The binder covers a strongly charged face of its target, where acidic and basic side chains alternate along neighbouring strands and a helix and several loops supply the rim. The target is the heat shock protein Hsp20 from Natrialbaceae, possibly one domain of it; small heat shock proteins of this family are chaperones that help keep unfolding proteins from aggregating. The binder is an antibody Fv, a heavy-chain and a light-chain variable domain, numbered sequentially along each chain. No binding was measured for this document: every structure and every outcome below is computed.

Target sequence: MSPRTLVDSVGRFLYRQIGRANGRTQNHRSLPVDILEDETSYLVVFDAPGAEPDDVEVRYLEGNVKIRIERFRQFRDRFDMRFPGRGMELGGEAELPADAIVDPDSGTATLTETGTLSVEIPKDTSVPDGGDREDELAAGESKFESEPEPEPKSEPDPELESADEPAAEADTADASVGD

Starting binder, heavy chain (VH) and light chain (VL): VH: QVQLPESGPRLVKPSETLSLTCSVSGESITNSDYYWTWIRQHPGKGLEWIGNINNKGRTYYSPSLKTRLTISIDTSKNQFYLRLNSATAADTAVYYCARAHWPWELVPYYYFYLDVWGQGTTVTVSS VL: DIVMTQSPLSLPVTPGEPASISCRSSQSLQLNDDNNGLDWYLQKPGQSPQLLIYLGSDRASGVPDRFSGSGSGTYFTLKISRVEAEDVGVYYCMQSDEYPATFGQGTKVEIK

The core of the covered surface was formed by target strand residues Glu57, Arg59, Lys66, Arg68 and Glu70. Around it lay acidic Asp54, Asp55 and Glu89, and basic Arg24 and Arg29. In the starting model, heavy-chain Trp104 and Val107, both in CDR-H3, sat over the Lys66 to Arg68 strand. Residues of CDR-H1 and CDR-H2 reached Glu57, Arg59, Glu70 and Glu89, and light-chain Glu98 paired with target Arg24.

## Round 1: heavy-chain Ser32Thr + Arg58Asn + Tyr60Phe

Heavy-chain Ser32Thr + Arg58Asn + Tyr60Phe was expected to lower affinity for the target. In the starting design, Ser32 hydrogen-bonded to target Glu57 and Arg59, Arg58 hydrogen-bonded to the backbone of Glu70 and lay against Phe72, and Tyr60 rested on Glu89. The model could not place the variant reliably, so no new contacts can be read. The shorter, uncharged Asn58 may have given up part of Arg58's reach, but the three edits cannot be separated. The starting design remained the best design so far.

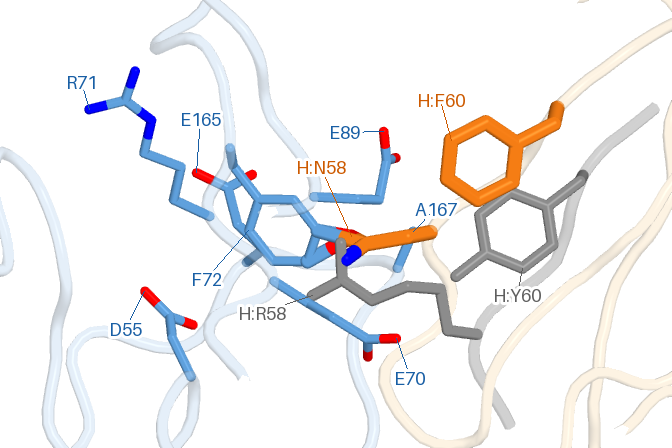
Heavy-chain Arg58Asn and Tyr60Phe near target Glu70, Phe72 and Glu89, with the old side chains in gray, the new ones in orange and the target's residues in blue. Only one of the repeated predictions is pictured each time, with dashes for its possible hydrogen bonds; a bond that most other predictions lack is treated as absent in the text.

## Round 2: heavy-chain Tyr35Arg + Trp104Asp, light-chain Glu98Gln

Following heavy-chain Tyr35Arg + Trp104Asp with light-chain Glu98Gln, predicted binding to the target was reduced. Tyr35 had hydrogen-bonded to target Glu70, Trp104 had covered Glu57, Arg59, Lys66, Ile67 and Arg68, and light-chain Glu98 had held a salt bridge with Arg24. No dependable pose came back for the variant. Replacing a broad aromatic ring with small Asp104 probably cost much of the central packing, though the round does not isolate that edit. None of the three was kept.

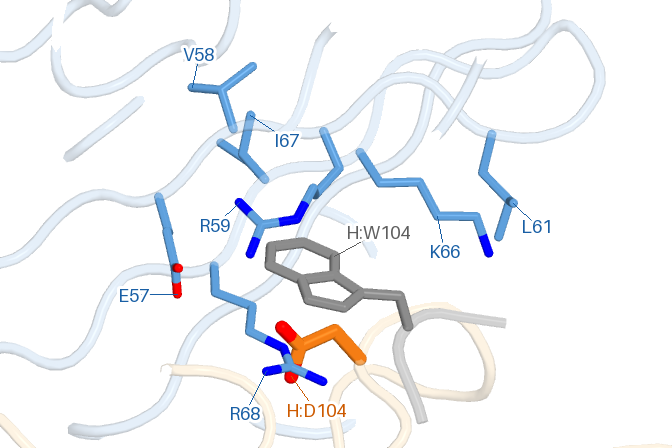
Heavy-chain Trp104Asp, laid onto the earlier design's pose, beside target Glu57, Arg59, Lys66, Ile67 and Arg68.

## Round 3: heavy-chain Tyr60Met + Tyr61Phe + Glu105Tyr

The way I see it, heavy-chain Tyr60Met + Tyr61Phe + Glu105Tyr is a predicted loss for binding. Before the edits, Tyr60 lay on target Glu89, Tyr61 lay on Pro158, and Glu105 packed against Leu61 while its backbone hydrogen-bonded to Lys66. The variant's placement was too uncertain to show what replaced these contacts. Met60 is nonpolar and offers nothing to answer the charge of Glu89, which may have contributed. The starting design stayed in place.

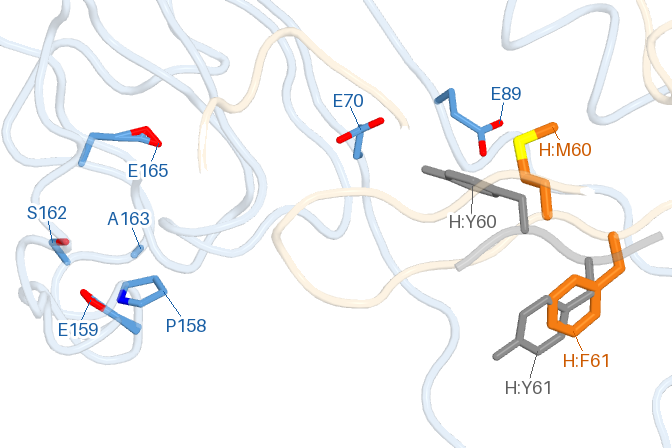
Heavy-chain Tyr60Met and Tyr61Phe near target Glu89 and Pro158.

## Round 4: heavy-chain Tyr60Arg

Scoring heavy-chain Tyr60Arg suggests better binding to the target. This single edit in CDR-H2 kept the contact with target Glu89 and added a salt bridge to it. The pose also shifted, and heavy-chain Asp33 gained a salt bridge with target Arg68. The simplest inference is that a positive side chain suits the acidic Glu89 better than a neutral ring does. Arg60 was carried forward in the new best design so far.

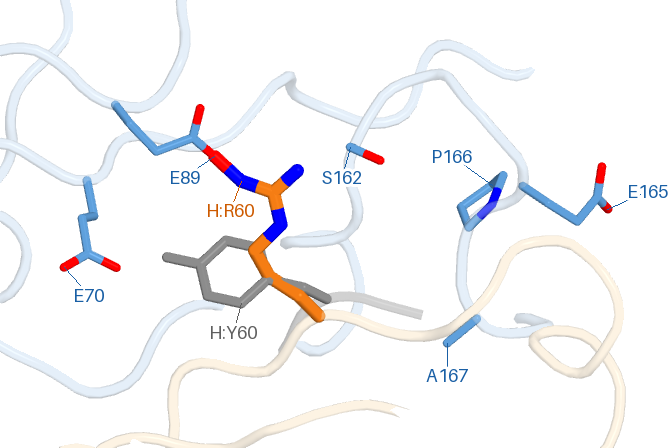
Heavy-chain Tyr60Arg beside target Glu89, with Glu70 and Glu165 also drawn.

## Round 5: heavy-chain Lys56Arg + Trp104Asp + Val107Ser

Heavy-chain Lys56Arg + Trp104Asp + Val107Ser was expected to lower affinity for the target by a large margin. Lys56 had packed on target Asp54. Trp104 had spanned the strands from Glu57 to Arg59 and from Lys66 to Arg68, and Val107 had packed on Lys66 and Arg68. The variant's pose could not be trusted. Two CDR-H3 side chains became smaller and more polar at once, so lost packing is a likely cause, with the share of each edit unknown. The Arg60 design was retained.

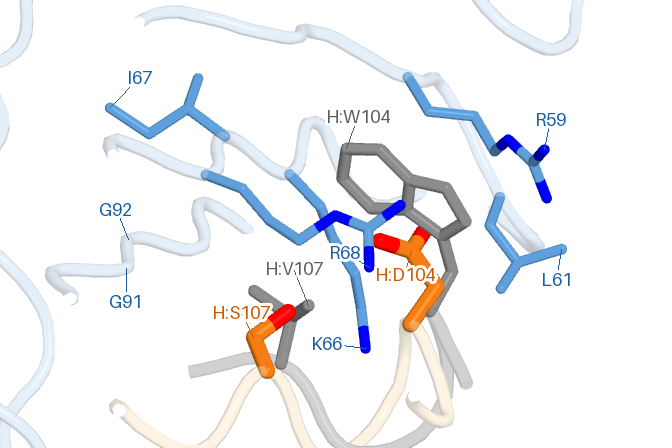
Heavy-chain Trp104Asp and Val107Ser, laid onto the earlier design's pose, near target Arg59, Lys66, Ile67 and Arg68.

## Round 6: heavy-chain Lys56His + Glu105Asp + Val107Tyr

Following heavy-chain Lys56His + Glu105Asp + Val107Tyr, predicted binding to the target was reduced. The side chains replaced were Lys56 on target Asp54, Glu105 on Leu61 and Val107 on Lys66 and Arg68; the backbones of Glu105 and Val107 also hydrogen-bonded to Lys66. Again the model settled on no reliable arrangement. Tyr107 is much larger than Val107 and may not have fitted the same space, but the other two edits could equally have mattered. All three were dropped.

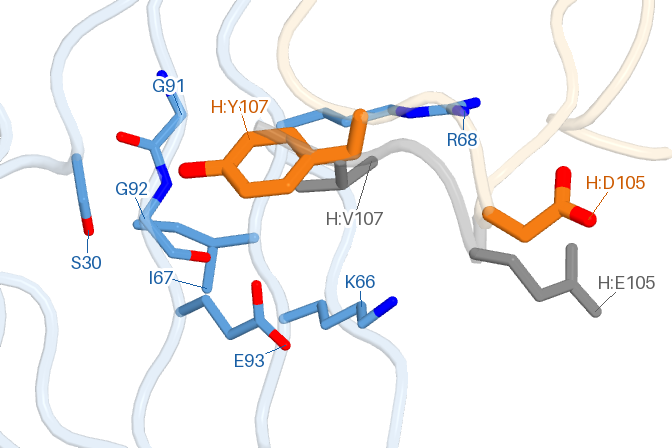
Heavy-chain Val107Tyr and Glu105Asp near target Lys66, Ile67, Arg68 and Gly91.

## Round 7: heavy-chain Tyr35Lys + Tyr110Gln, light-chain Gln27Arg

The way I see it, heavy-chain Tyr35Lys + Tyr110Gln with light-chain Gln27Arg is a predicted gain for binding. Tyr35 had hydrogen-bonded to target Glu70; Lys35 formed a salt bridge with it, a natural match of opposite charges. Gln110 still packed on Glu89, as Tyr110 had. Light-chain Arg27, previously a Gln without steady contact, now lay against target Arg24, where two like charges are an unlikely source of benefit. As the pose shifted, heavy-chain Arg60 gained hydrogen bonds to the backbone of Arg71 and Met88, and light-chain Tyr99 came to rest on Glu89. The gain belongs to the set, and all three edits were carried forward.

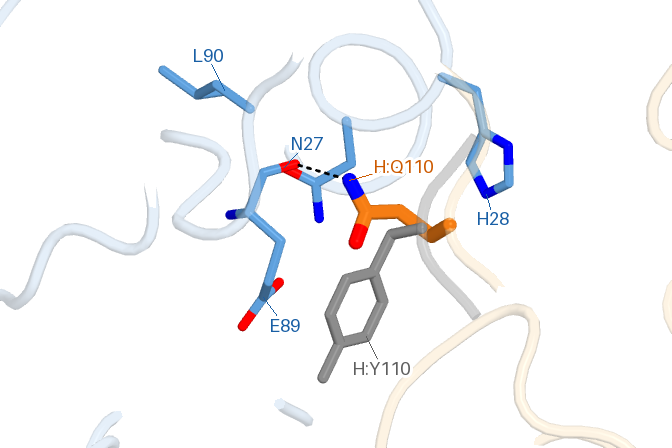
Heavy-chain Tyr110Gln near target His28, Glu89 and Leu90.

## Round 8: heavy-chain Pro108Tyr

Scoring heavy-chain Pro108Tyr suggests poorer binding to the target. Pro108 had packed on target Ser30, Gly91 and Glu93; Tyr108 kept these and added His28 and Arg29. Elsewhere, Asn54 gained a hydrogen bond to Glu70, and the backbone of Pro103 one to Arg68. Against that, the shifted pose lost Arg60's hydrogen bonds to the backbone of Arg71 and Met88, along with Glu105's packing on Leu61. The bulkier ring probably bought its local contacts at the expense of others. Pro108 was kept.

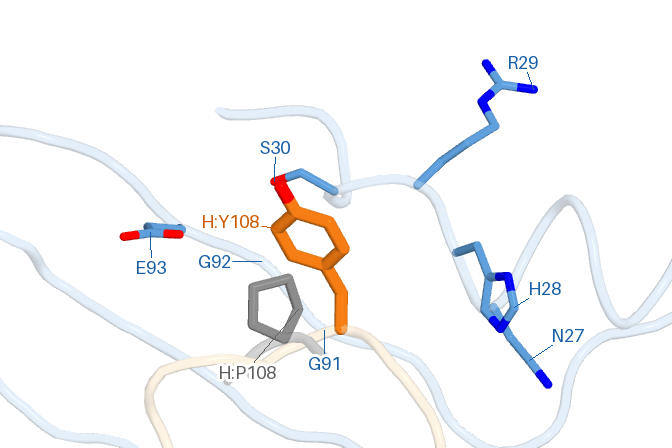
Heavy-chain Pro108Tyr near target His28, Arg29, Ser30, Gly91 and Glu93.

## Round 9: heavy-chain Asp33Tyr

Heavy-chain Asp33Tyr was expected to lower affinity for the target, and by a large margin. Asp33, in CDR-H1, had formed a salt bridge with target Arg59. The Tyr33 variant had no pose firm enough to interpret. Because this was a single edit, the predicted loss can be assigned to it; the large ring may simply have been too bulky for the space that Asp33 occupied. Asp33 stayed in the best design so far.

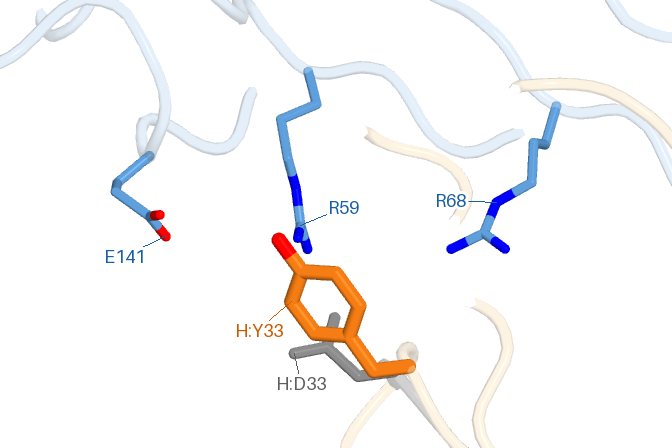
Heavy-chain Asp33Tyr, laid onto the earlier design's pose, near target Arg59, Arg68 and Glu141.

## Round 10: heavy-chain Asn55Gln

Following heavy-chain Asn55Gln, predicted binding to the target was enhanced. Asn55, in CDR-H2, had made no steady contact, whereas Gln55 hydrogen-bonded to target Glu57. Both carry the same amide group, so the extra length of Gln probably let it reach. With the shift in pose, Lys56 gained a hydrogen bond to the backbone of Val56, and Trp102 packed on Glu70. Gln55 was carried forward.

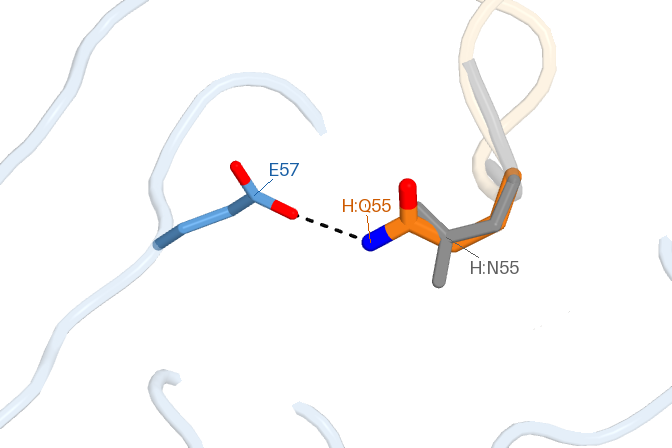
Heavy-chain Asn55Gln beside target Glu57, with the old binder laid onto the new pose.

## Round 11: heavy-chain Gly57Thr + Arg60Val + Tyr61His

The way I see it, heavy-chain Gly57Thr + Arg60Val + Tyr61His is a predicted loss for binding. Positions 57 and 61 made no steady target contact before or after. Arg60, by contrast, had held a salt bridge with target Glu89 and hydrogen bonds to the backbone of Arg71 and Met88, while Val60 only grazed Glu89. Trp104 also lost its packing on Val58. The missing charge at position 60 is the likeliest explanation, though the edits were not tested apart. Arg60 and its neighbours were left as they were.

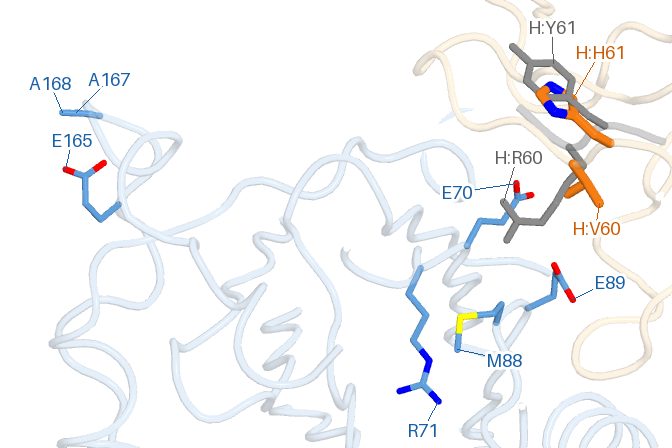
Heavy-chain Arg60Val and Tyr61His near target Arg71, Met88 and Glu89.

## Round 12: heavy-chain Tyr61Ile + Trp102Ile + Tyr109Phe

Scoring heavy-chain Tyr61Ile + Trp102Ile + Tyr109Phe suggests poorer binding to the target. Position 61 stayed out of steady contact. Ile102 retained the backbone hydrogen bond to target Arg68 and the packing on it, but lost Trp102's contact with Glu70. Phe109 gained packing on Arg68, where Tyr109 had made only slight contact with His28. Arg60's hydrogen bonds to the backbone of Arg71 and Met88 disappeared, as did Trp104's packing on Val58. The smaller side chain at 102 may have weakened the local packing, but no edit can be singled out. None was adopted.

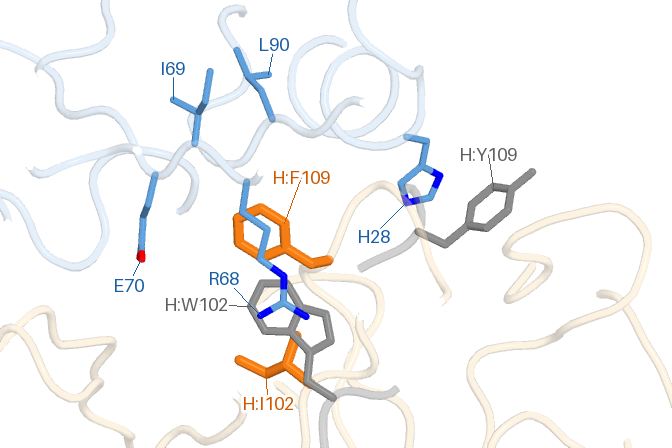
Heavy-chain Trp102Ile and Tyr109Phe near target His28, Arg68 and Glu70.

## Round 13: heavy-chain Lys56Glu + Arg58Ile, light-chain Tyr99Asn

Heavy-chain Lys56Glu + Arg58Ile with light-chain Tyr99Asn was expected to lower affinity for the target by a large margin. Lys56 had hydrogen-bonded to the backbone of target Val56, Arg58 had formed salt bridges with Glu52 and Asp55, and light-chain Tyr99 had packed on Glu89. The variant yielded no trustworthy pose. Two positive charges were removed, and one was replaced by a negative charge, opposite an acidic stretch of the target; that is a probable cause, shared in unknown proportion. The Gln55 design remained the reference.

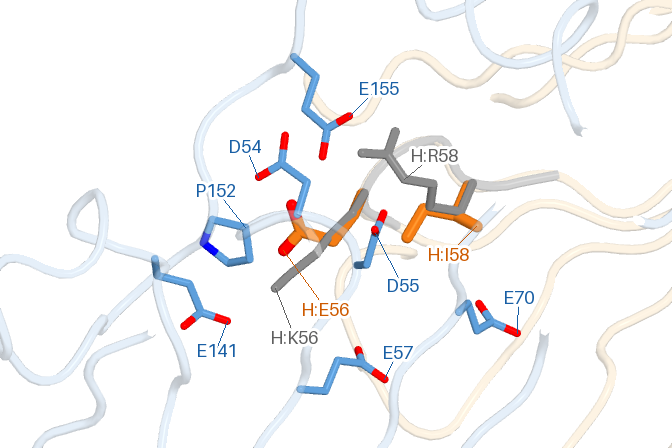
Heavy-chain Arg58Ile and Lys56Glu, laid onto the earlier design's pose, near target Asp54, Asp55 and Glu57.

## Round 14: heavy-chain Lys56Arg + Pro103Tyr, light-chain Glu98Lys

Following heavy-chain Lys56Arg + Pro103Tyr with light-chain Glu98Lys, predicted binding to the target was greatly reduced. Lys56 had held its hydrogen bond to the backbone of target Val56, Pro103 had only brushed Arg68, and light-chain Glu98 had paired with Arg24. The variant's new contacts could not be resolved. Lys98 would set a positive charge against positive Arg24, a plausible penalty, though the other two edits remain possible contributors. All three were set aside.

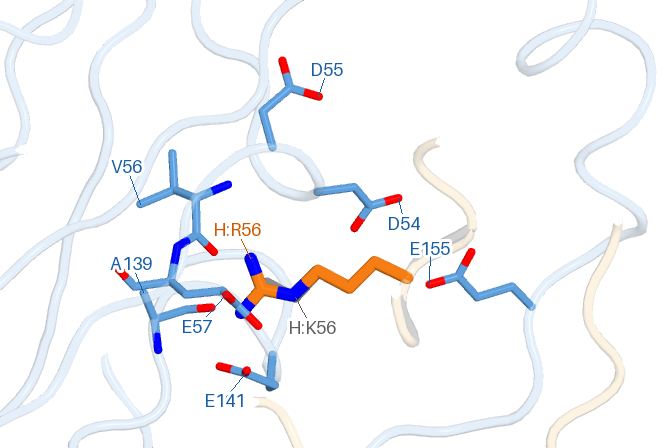
Heavy-chain Lys56Arg, laid onto the earlier design's pose, near target Asp54, Asp55, Val56 and Glu57.

## Round 15: heavy-chain Asp33Asn + His101Asn, light-chain Gln30Val

The way I see it, heavy-chain Asp33Asn + His101Asn with light-chain Gln30Val is a predicted gain for binding. The contacts do not explain it. Asp33 gave up its salt bridge with target Arg59, and Asn33 made only marginal contact with Arg59 and Glu141. Heavy-chain position 101 and light-chain position 30 had no steady contact in either design. The pose shifted, but which edit helped, and how, stays open. All three were carried forward.

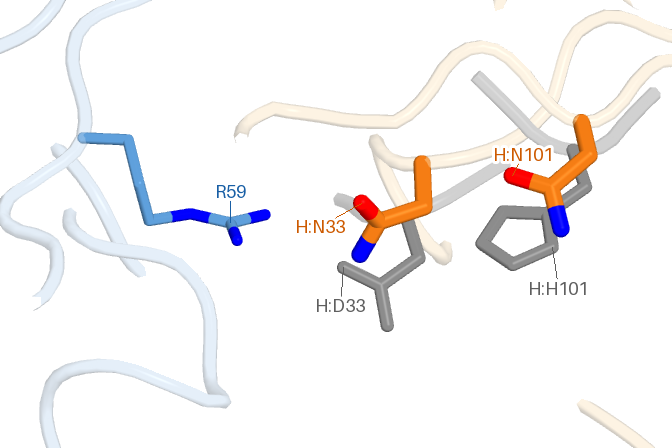
Heavy-chain Asp33Asn and His101Asn near target Arg59.

## Round 16: heavy-chain Thr30Ile

Scoring heavy-chain Thr30Ile suggests essentially unchanged binding to the target. Neither Thr30 nor Ile30 made a steady contact, which agrees with the small effect. The one recorded difference was the loss of a hydrogen bond from the backbone of light-chain Ser28 to target Arg24. Thr30 was retained.

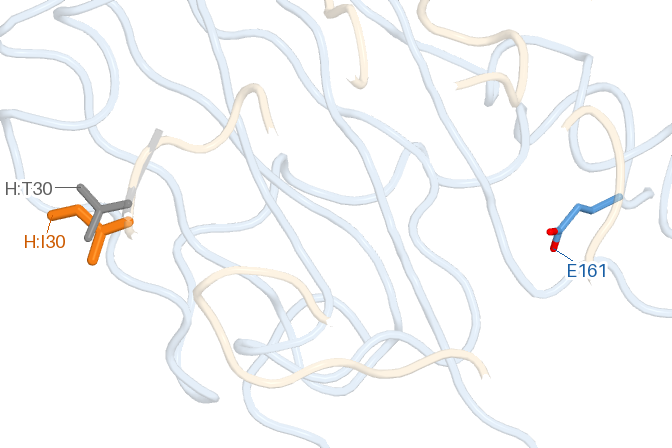
Heavy-chain Thr30Ile, with target Glu161 drawn.

## Round 17: heavy-chain Gln110Tyr

Heavy-chain Gln110Tyr was expected to lower affinity for the target. It restored the starting residue at this position, and both side chains packed on target Glu89. The shifted pose even gained a salt bridge between light-chain Asp1 and target Arg20, and a hydrogen bond between light-chain Asp97 and His28. The contacts therefore leave the loss unexplained. Gln110 was kept.

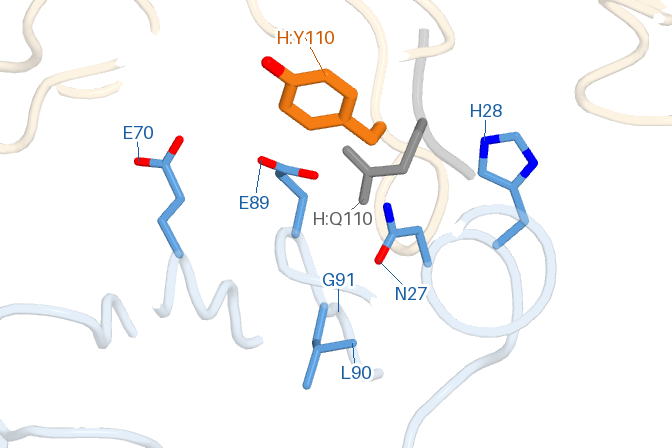
Heavy-chain Gln110Tyr near target His28, Glu89 and Leu90.

The best design overall was the one reached in round 15. It carried heavy-chain Asp33Asn, Tyr35Lys, Asn55Gln, Tyr60Arg, His101Asn and Tyr110Gln, with light-chain Gln27Arg and Gln30Val. It was predicted to bind far better than the starting design, and its modelled interface was held with moderate confidence.

Final binder, heavy chain (VH) and light chain (VL): VH: QVQLPESGPRLVKPSETLSLTCSVSGESITNSNYKWTWIRQHPGKGLEWIGNINQKGRTRYSPSLKTRLTISIDTSKNQFYLRLNSATAADTAVYYCARANWPWELVPYQYFYLDVWGQGTTVTVSS VL: DIVMTQSPLSLPVTPGEPASISCRSSRSLVLNDDNNGLDWYLQKPGQSPQLLIYLGSDRASGVPDRFSGSGSGTYFTLKISRVEAEDVGVYYCMQSDEYPATFGQGTKVEIK

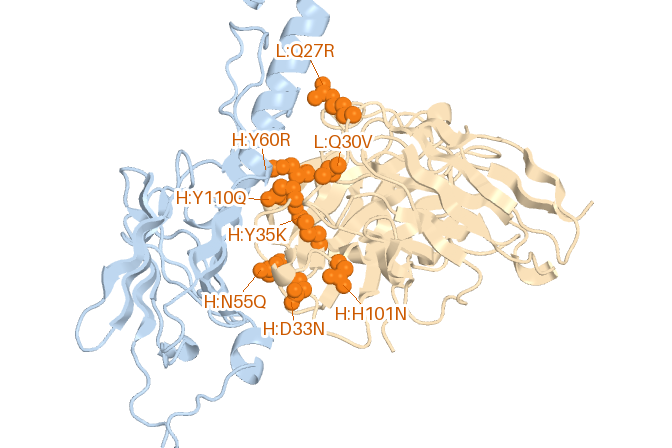
The whole final complex, with the target in pale blue, the binder in pale orange and the side chains that differ from the start as orange spheres.

## What this target wants from a binder

The predictions favored a heavy chain that answers the target's acidic residues with positive or polar side chains. The clearest case was position 60, where Arg outdid Tyr as a single edit by pairing with target Glu89; Phe, Met and Val appeared there only in sets that lost. Gln55, long enough to reach Glu57, was also supported on its own. Lys35 opposite Glu70 came in with a winning set, so its own share is unproven, and Arg35 appeared only in a losing one. Lys56 and Arg58 faced the acidic stretch around Asp54 and Asp55, and every set that replaced either of them lost.

In CDR-H3, the predictions favored keeping Trp104 and Val107 over the Lys66 to Arg68 strand, with Glu105 beside them and Trp102 on Arg68 and Glu70. The evidence is consistent but comes only from combined edits. Pro108 was preferred to Tyr, and Gln110 to Tyr, in single-edit tests. Position 33 called for a compact polar residue: Tyr was strongly disfavored, while Asn was accepted within a winning set.

On the light chain, an acidic residue near target Arg24 looked worth keeping. The final model used Asp97 for that salt bridge, and both sets that changed Glu98 lost. The value of Arg27 beside the same arginine is unresolved. What to avoid, on these predictions, is negative charge facing Asp54 and Asp55, added bulk at positions 33 and 108, and small polar replacements for the tryptophan at 104.